# Editing a nanobody against a bacterial DNA ligase

The target is the NAD-dependent DNA ligase of Candidatus Liberibacter solanacearum.

Target sequence: MTDFNTKLHNHLCSRGNLGNPLTDKERRQLKSLLKFEAKFLPTPRQLLKIINDFKPVSQLSFWEALIETEYLTKIVLHHRRWYYRLSDETPLLDADYDKIEIRIIKLAEHFPELYSLAHPIISEVGY

Starting nanobody, numbered sequentially rather than by an antibody scheme: DVQLQASGGGSVQAGGSLRLSCVASQNLDTLSYMGWYRQVPGSQRERVALILSDRIDYAGSVEGRFTISRDNAKNSIYLQMNNLKPEDSAVYYCRALKDIFYWGQGTQVTVSS

Structure prediction before any mutation:
Amino acid sequence: MTDFNTKLHNHLCSRGNLGNPLTDKERRQLKSLLKFEAKFLPTPRQLLKIINDFKPVSQLSFWEALIETEYLTKIVLHHRRWYYRLSDETPLLDADYDKIEIRIIKLAEHFPELYSLAHPIISEVGY
Amino acid sequence: DVQLQASGGGSVQAGGSLRLSCVASQNLDTLSYMGWYRQVPGSQRERVALILSDRIDYAGSVEGRFTISRDNAKNSIYLQMNNLKPEDSAVYYCRALKDIFYWGQGTQVTVSS
Repeated sequence: MTDFNTKLHNHLCSRGNLGNPLTDKERRQLKSLLKFEAKFLPTPRQLLKIINDFKPVSQLSFWEALIETEYLTKIVLHHRRWYYRLSDETPLLDADYDKIEIRIIKLAEHFPELYSLAHPIISEVGY
Repeated sequence: DVQLQASGGGSVQAGGSLRLSCVASQNLDTLSYMGWYRQVPGSQRERVALILSDRIDYAGSVEGRFTISRDNAKNSIYLQMNNLKPEDSAVYYCRALKDIFYWGQGTQVTVSS
């Protein structure tokens, strides 16, 4: 990868510590990629409905919990890149995103097999 | 709701040790997610150590030097910090999850070279 592509990859895909600050060009490209990713994620209104409709984790099958964990983790990581890498406004309140993070933690608590999938969310604040 | 009280911070020379304590207002049996975080002014809080049920995770920078533990009888979690380095200087916070995230008050750790 070129130096620019390496930085973008680290900021988009990596969950480690941030390197040097992004240039204006790099910030624009990351923002463009996050806008593209957003096309495949629930809208803010849909996310609020998903949060409000969470059924008790004890009532989920393992396969339902696996699906929730995988997709909810992608949603939280998307939000974290906006918030922490771009320092930009996000479409939902922090408290609403916290509910998704809490859900992921509860899923891994009830189904220990999901811990490795949920680990990036469970183990870190902000990153 | 859960109240968390952190203590045990202080000043030490590099290579020294400190033990932080965090006392919970509720029985720890109901709290499966607890951890220690730290913050240097101007930076975001970062994970130091975490307990989720029977699993323990450490940040790479502290692994082998710090040990998190819990004592359900005392409703407490601890962070034993050995071989302290100047880069460990920060305000340390305990954190727990019940219905929402709860944070303790910070306790300052200062390591001089």

All structures and binding effects here are computed estimates, untested by experiment.

## Leu52 to Val

As a variant of the starting design, our first running best, Leu52 to Val is predicted to be a weaker binder. This CDR2 leucine rests against the target's Tyr115 and Ile122. Valine may be too short to reach them, though the candidate has no reliable bound model to confirm this.

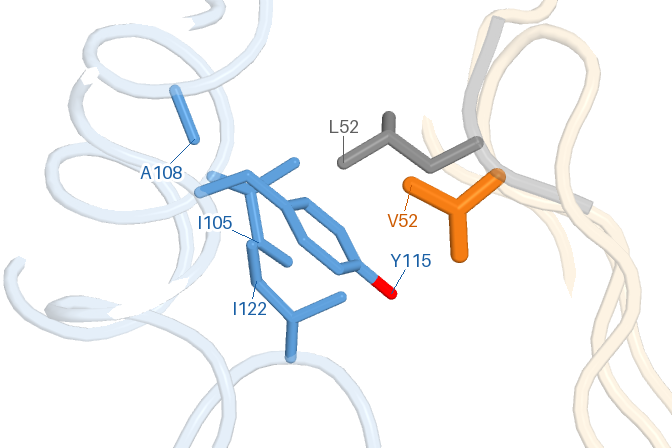
Leu52 to Val, with the old side chain gray, the new one orange, and target residues Ile105, Ala108, Tyr115 and Ile122 blue. Throughout, dashed lines are the polar contacts of just the one model drawn; a bond that most other predictions lack is treated as absent in the text.

## Asp99 to Met

In the modeled complex, the Asp99 to Met variant binds less favorably than the running best. This CDR3 aspartate only grazes the target's Ile102, and methionine's placement is uncertain, so the contacts do not explain the loss.

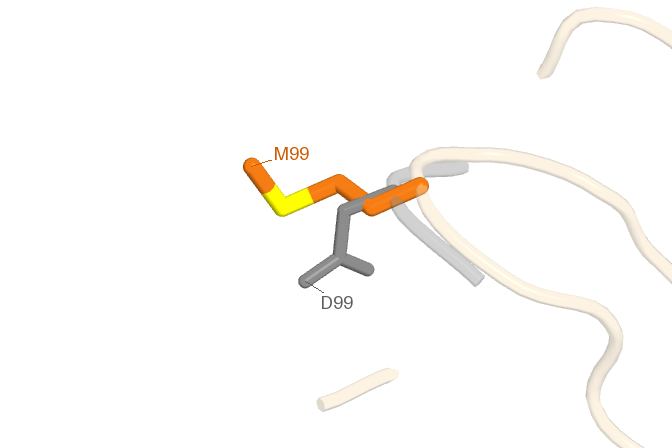
Asp99 to Met, overlaid on the earlier pose, with no target residue near enough to draw.

## Arg95 to His

With Arg95 to His in CDR3, the binder is predicted to hold the target less tightly. The arginine just brushes the target's Val125, and the candidate cannot be placed reliably, leaving the cause unclear.

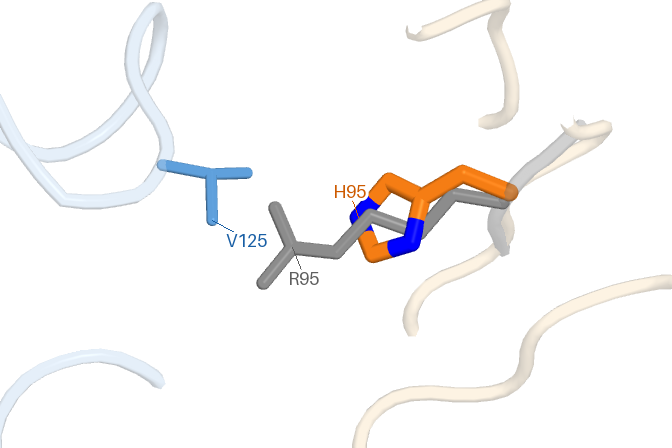
Arg95 to His, overlaid on the earlier pose beside target Val125.

## Ser32 to Gly and Leu97 to Trp

Against the running best, Ser32 to Gly with Leu97 to Trp is expected to lose on binding. Ser32 in CDR1 hydrogen-bonds to the target's Glu109, while Leu97 in CDR3 lies against its Ile102 and Ile105. Glycine lacks the hydroxyl and tryptophan may crowd the helix, but neither edit is isolated and the new geometry is uncertain.

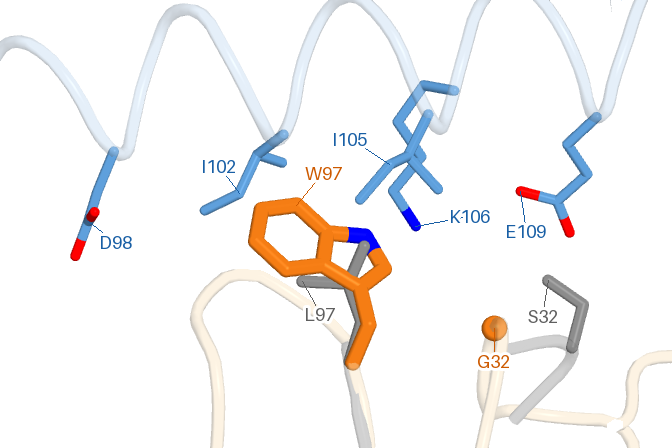
Leu97 to Trp and Ser32 to Gly, overlaid on the earlier pose near target Ile102, Ile105 and Glu109.

## Tyr33 to Asn and Arg55 to Asn

According to the prediction, the Tyr33 to Asn and Arg55 to Asn variant binds worse than the running best. Tyr33 in CDR1 meets the target's Ile105 and hydrogen-bonds to its Ile122 backbone. Arg55 in CDR2 does the same with target Tyr115 and the Pro112 backbone. No dependable pose emerges, but asparagine plausibly offers too little reach and nonpolar surface.

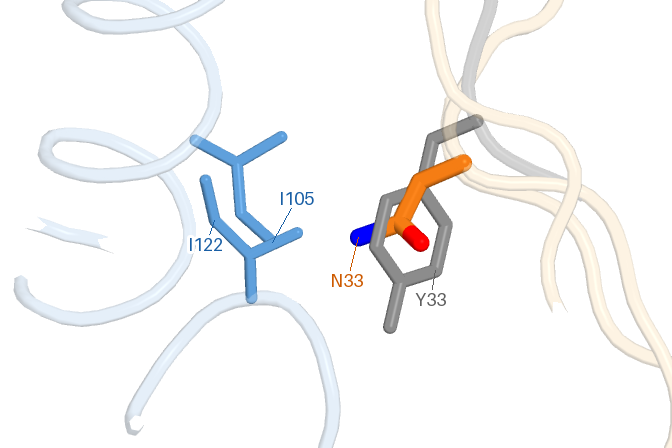
Tyr33 to Asn, overlaid on the earlier pose near target Ile105 and Ile122.

## Leu52 to Asp, Asp57 to Thr and Leu97 to Tyr

Combining Leu52 to Asp, Asp57 to Thr and Leu97 to Tyr gives a weaker predicted binder, with no settled pose. Asp57 in CDR2 normally hydrogen-bonds to the target's Tyr115 and His119, and both leucines cover nonpolar surface. Disturbing those bonds, burying a charge at 52 or adding bulk at 97 could each contribute.

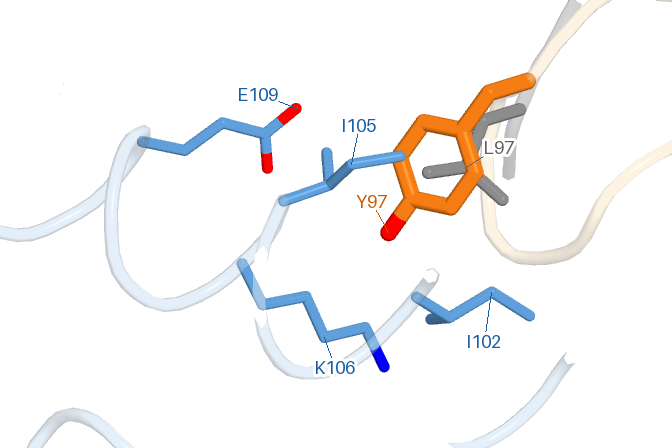
Leu97 to Tyr beside target Ile102, Ile105, Lys106 and Glu109.

## Ser32 to Asp and Arg95 to Ser

In the modeled complex, the Ser32 to Asp and Arg95 to Ser variant binds less favorably than the running best. Its contacts are unresolved, but aspartate might repel the target's Glu109, serine's former partner. Shortening Arg95 near target Val125 may also matter.

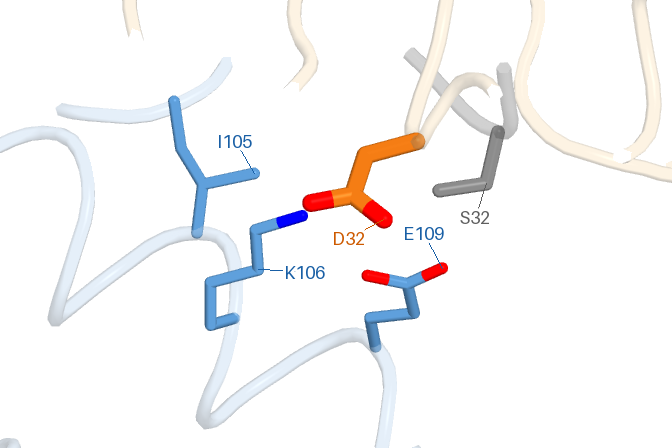
Ser32 to Asp, overlaid on the earlier pose near target Ile105, Lys106 and Glu109.

## Tyr33 to Leu, Ile100 to Val and Phe101 to Tyr

With Tyr33 to Leu, Ile100 to Val and Phe101 to Tyr, the binder is predicted to bind more tightly and becomes the running best. Leu33 gives up tyrosine's hydrogen bond but nestles against the target's Ile105 and Ile122, a natural match for an aliphatic side chain. In CDR3, Val100 skims target Ile102 as isoleucine did, while Tyr101 withdraws from target Asp98 and Ile102 and only brushes Ile105.

Elsewhere, framework Tyr37 moves from the target's Val125 to a hydrogen bond with its Glu124, and Ser32 meets target Lys106. Binder Gln44 and Leu52 lose touch with target Tyr84 and Ile122, respectively. The rearrangement may underlie the gain, but no single edit can be credited.

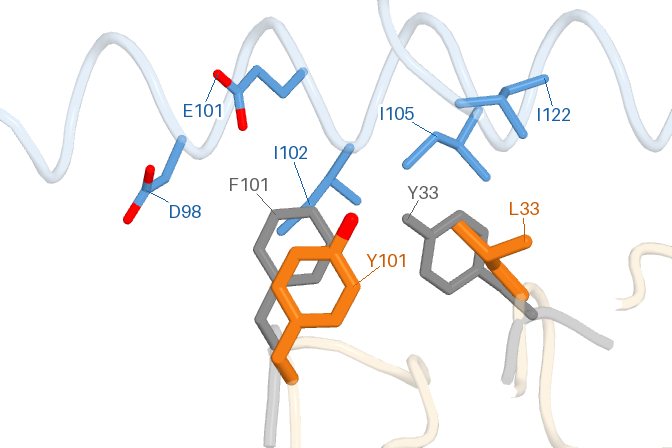
Phe101 to Tyr and Tyr33 to Leu with target Asp98, Glu101, Ile102, Ile105 and Ile122.

## Ser32 to Tyr

Against the running best, Ser32 to Tyr is expected to lose heavily on binding. Serine sits against the target's Lys106 and hydrogen-bonds to its Glu109. An aromatic ring probably does not fit there, although the candidate's pose is uncertain.

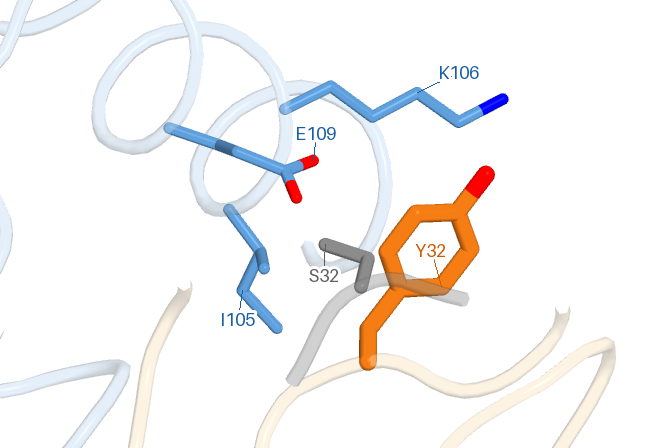
Ser32 to Tyr beside target Ile105, Lys106 and Glu109.

## Asp57 to Val and Leu97 to Tyr

According to the prediction, the Asp57 to Val and Leu97 to Tyr variant binds far worse than the running best. Valine cannot keep aspartate's hydrogen bond to target His119, and tyrosine may overfill leucine's place against target Ile102, Ile105 and Lys106. Without a trustworthy pose, both explanations remain tentative.

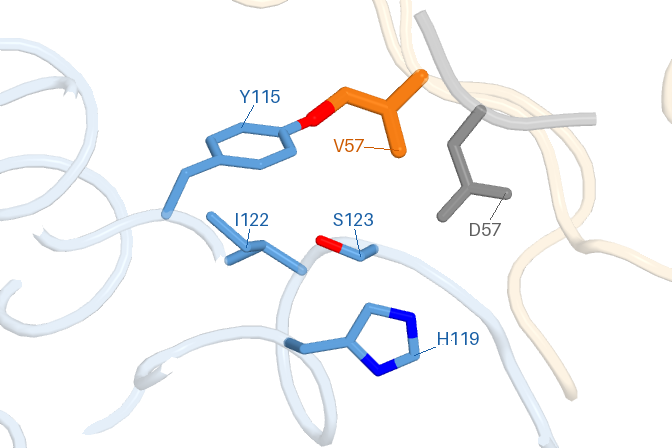
Asp57 to Val with target Tyr115, His119, Ile122 and Ser123.

## Leu31 to Glu, Leu52 to Met and Arg95 to Lys

Together, Leu31 to Glu, Leu52 to Met and Arg95 to Lys make a much weaker predicted binder. In the running best, Leu31 in CDR1 grazes target Glu109, Leu52 contacts target Ile105, Glu109 and Tyr115, and Arg95 now forms a salt bridge with target Glu124. Charge repulsion at 31 or an altered bridge could be responsible, but the new contacts are unknown and the edits cannot be separated.

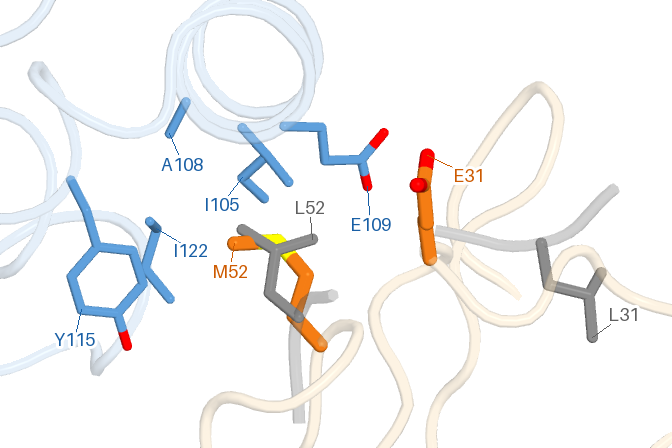
Leu52 to Met and Leu31 to Glu near target Ile105, Ala108, Glu109 and Tyr115.

## Leu52 to Lys and Asp99 to Leu

In the modeled complex, the Leu52 to Lys and Asp99 to Leu variant binds far less favorably than the running best. It finds no convincing pose. Lysine may bring an unwelcome charge to leucine's patch around target Ile105 and Tyr115, and replacing Asp99, peripheral to target Ile102, could add to the cost.

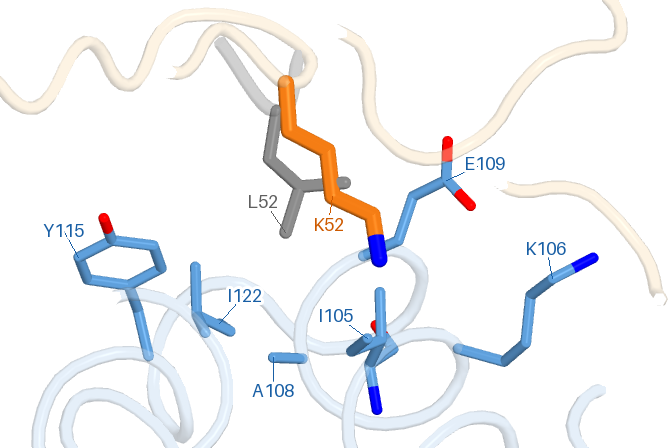
Leu52 to Lys, overlaid on the earlier pose near target Ile105, Ala108, Glu109 and Tyr115.

## Leu33 to Tyr, Lys98 to Arg and Tyr101 to Phe

With Leu33 to Tyr, Lys98 to Arg and Tyr101 to Phe, the binder is predicted to bind less tightly. Tyr33 regains its bond to the target's Ile122 backbone, and Phe101 settles on target Ile102 and Ile105. Arg98 in CDR3 keeps lysine's backbone hydrogen bond to target Lys106. However, binder Tyr37 leaves target Glu124 for Val125, which may outweigh the recovered contacts.

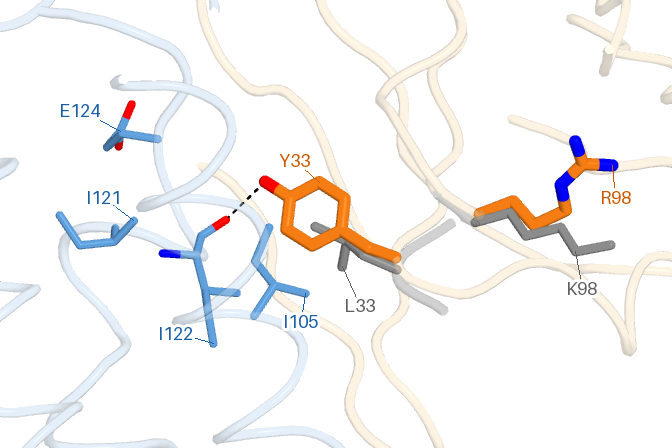
Leu33 to Tyr and Lys98 to Arg with target Ile105, Ile121, Ile122 and Glu124.

## Leu31 to Phe, Leu33 to Tyr and Tyr101 to Phe

Against the running best, the combination of Leu31 to Phe, Leu33 to Tyr and Tyr101 to Phe is expected to lose on binding. Phe31 finds no lasting partner, Tyr33 meets target Ile105, and Phe101 covers target Glu101, Ile102 and Ile105. Binder Tyr37 again loses target Glu124, suggesting that the original pair at 33 and 101 disfavors that bond.

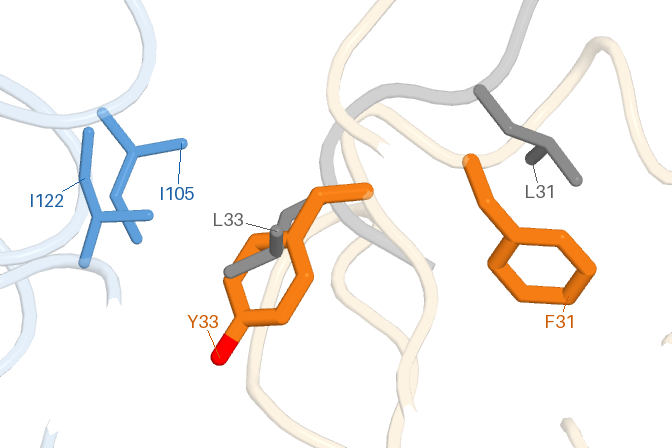
Leu33 to Tyr and Leu31 to Phe with target Ile105 and Ile122.

## Arg55 to Lys

According to the prediction, the Arg55 to Lys variant binds better than the running best, and it is carried forward. Lysine stays against the target's Tyr115 but drops the hydrogen bond to its Pro112 backbone, while binder Leu52 gains target Ala108. That bond seems dispensable, and the slimmer side chain may let CDR2 seat better.

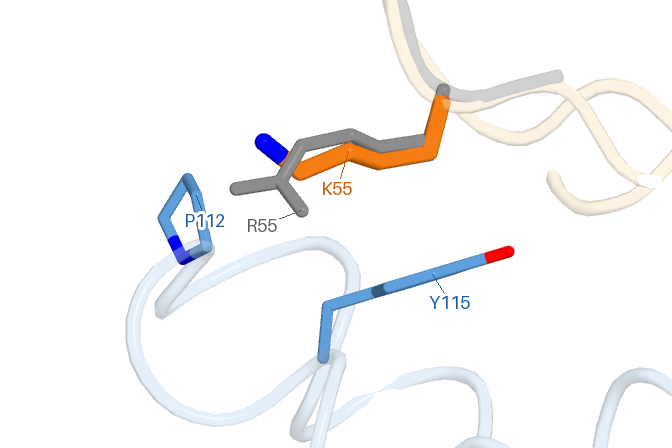
Arg55 to Lys beside target Pro112 and Tyr115.

## Leu50 to Ser and Asp57 to Gln

As a variant of the running best, Leu50 to Ser with Asp57 to Gln is predicted to be a far weaker binder. Gln57 keeps the hydrogen bond to target His119, adds one to Tyr115 and touches Ser123. Ser50 in CDR2, though, loses leucine's contact with target Ile122. Extra polar bonds, which compete with water, may not repay the lost hydrophobic contact.

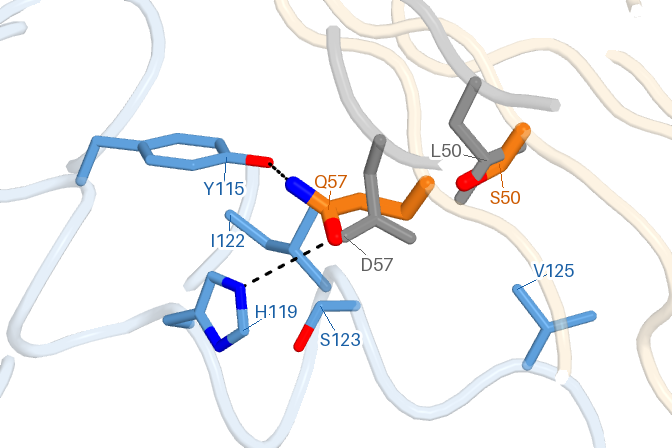
Asp57 to Gln and Leu50 to Ser near target Tyr115, His119, Ile122 and Ser123.

## Leu50 to Asn and Asp57 to Ile

In the modeled complex, the Leu50 to Asn and Asp57 to Ile variant binds less favorably than the running best. The positions swap roles: Asn50 hydrogen-bonds to the target's Ile122 backbone, while Ile57 trades the bond to target His119 for contact with Ile122 and Ser123. Binder Leu52 also loses target Ala108, so CDR2 may fit less well overall.

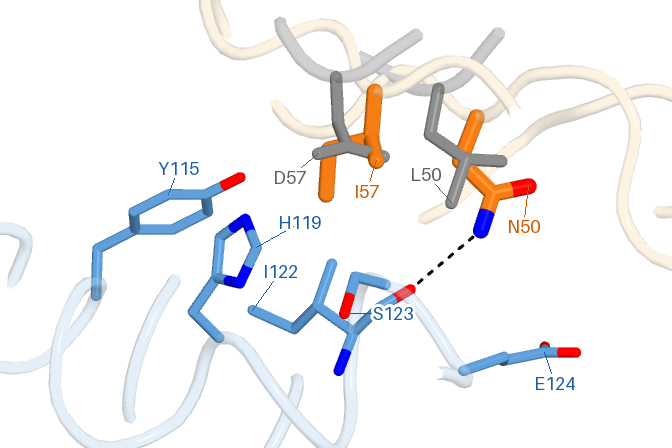
Asp57 to Ile and Leu50 to Asn near target His119, Ile122 and Ser123.

## Arg95 to His

With Arg95 to His on the current running best, the binder is predicted to bind less tightly. Histidine loses the salt bridge to the target's Glu124 and merely skims its Val125. Binder Tyr37 also releases that glutamate. Tyr101 gains contacts with target Glu101 and Ile102, but apparently these do not compensate.

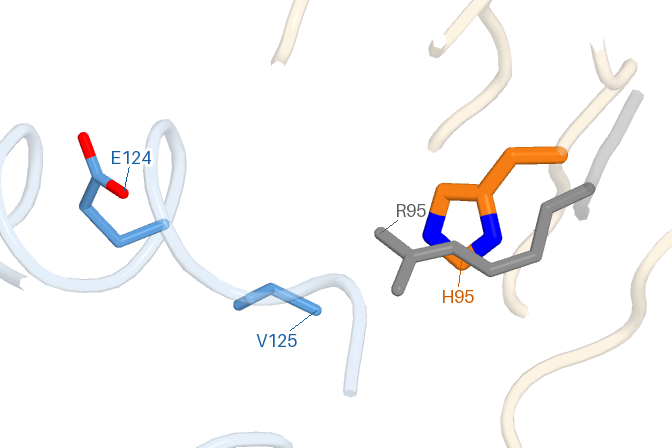
Arg95 to His beside target Glu124 and Val125.

## Leu52 to Met and Leu97 to Thr

Against the running best, Leu52 to Met with Leu97 to Thr is expected to win on binding, and both edits are kept. Met52 retains target Ala108, Glu109 and Tyr115 but releases Ile105. The smaller Thr97 keeps target Ile102 while leaving Ile105 and Lys106, and binder Leu50 loses target Ile122.

Meanwhile, binder Tyr101 gains contact with target Asp98 and Ile102 and hydrogen-bonds to target Glu101. Shrinking residue 97 may make room for this, though neither edit is tested alone.

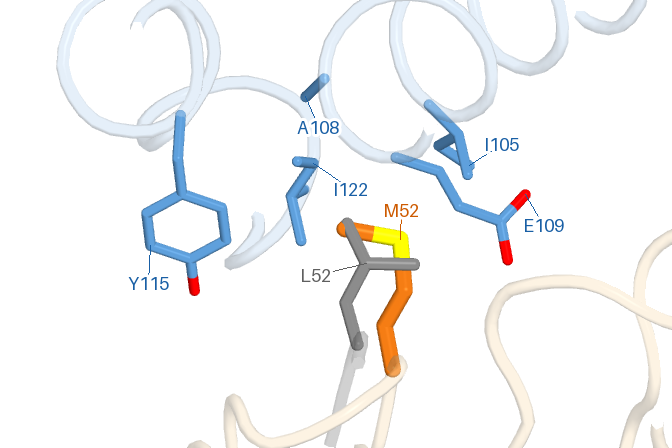
Leu52 to Met with target Ile105, Ala108, Glu109, Tyr115 and Ile122.

## The resulting design

The overall best carries Tyr33 to Leu, Leu52 to Met, Arg55 to Lys, Leu97 to Thr, Ile100 to Val and Phe101 to Tyr. It is predicted to bind far better than the start.

Final sequence: DVQLQASGGGSVQAGGSLRLSCVASQNLDTLSLMGWYRQVPGSQRERVALIMSDKIDYAGSVEGRFTISRDNAKNSIYLQMNNLKPEDSAVYYCRATKDVYYWGQGTQVTVSS

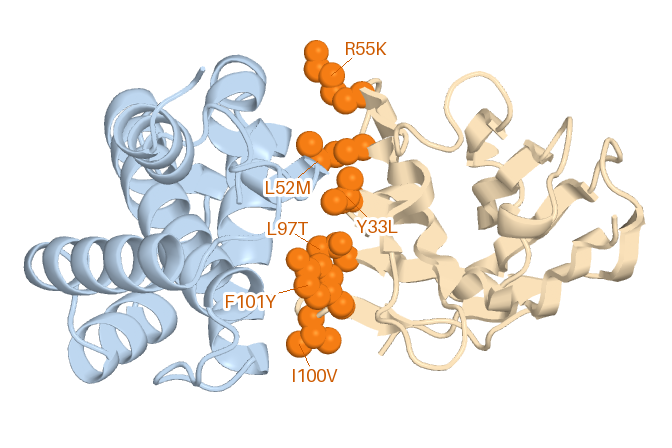
The final complex, with the target pale blue, the binder pale orange and the changed side chains as orange spheres.

## What this target wants from a binder

The predictions favor moderately sized side chains over the target's helical surface of Ile102, Ile105, Ala108, Tyr115 and Ile122. On the binder, that means leucine at 33, leucine or methionine at 52, lysine at 55 and a compact threonine at 97, with Tyr101 supplying both a ring and a hydroxyl. Of the retained edits, only Arg55 to Lys shows a benefit alone, and Met52 appears in a losing combination as well as a winning one.

Polar anchors surround that surface. Binder Ser32 bonds to target Glu109, Tyr37 to target Glu124, Arg47 to the target's Ser123 backbone, and the Lys98 backbone to target Lys106. The predictions also favor keeping binder Leu50, Asp57, Arg95 and Asp99, although the final contacts do not fully explain why: of these, only Asp57 remains a clear contact, now against target Ser123.

The predictions disfavor bulk at 32, valine at 52 and histidine at 95. On the less direct evidence of combined edits, they also discourage charge at 52, aspartate at 32, large aromatics at 97 and small polar residues at 50. An added hydrogen bond is no guarantee of better predicted binding, so judge each edit by its effect on the whole interface.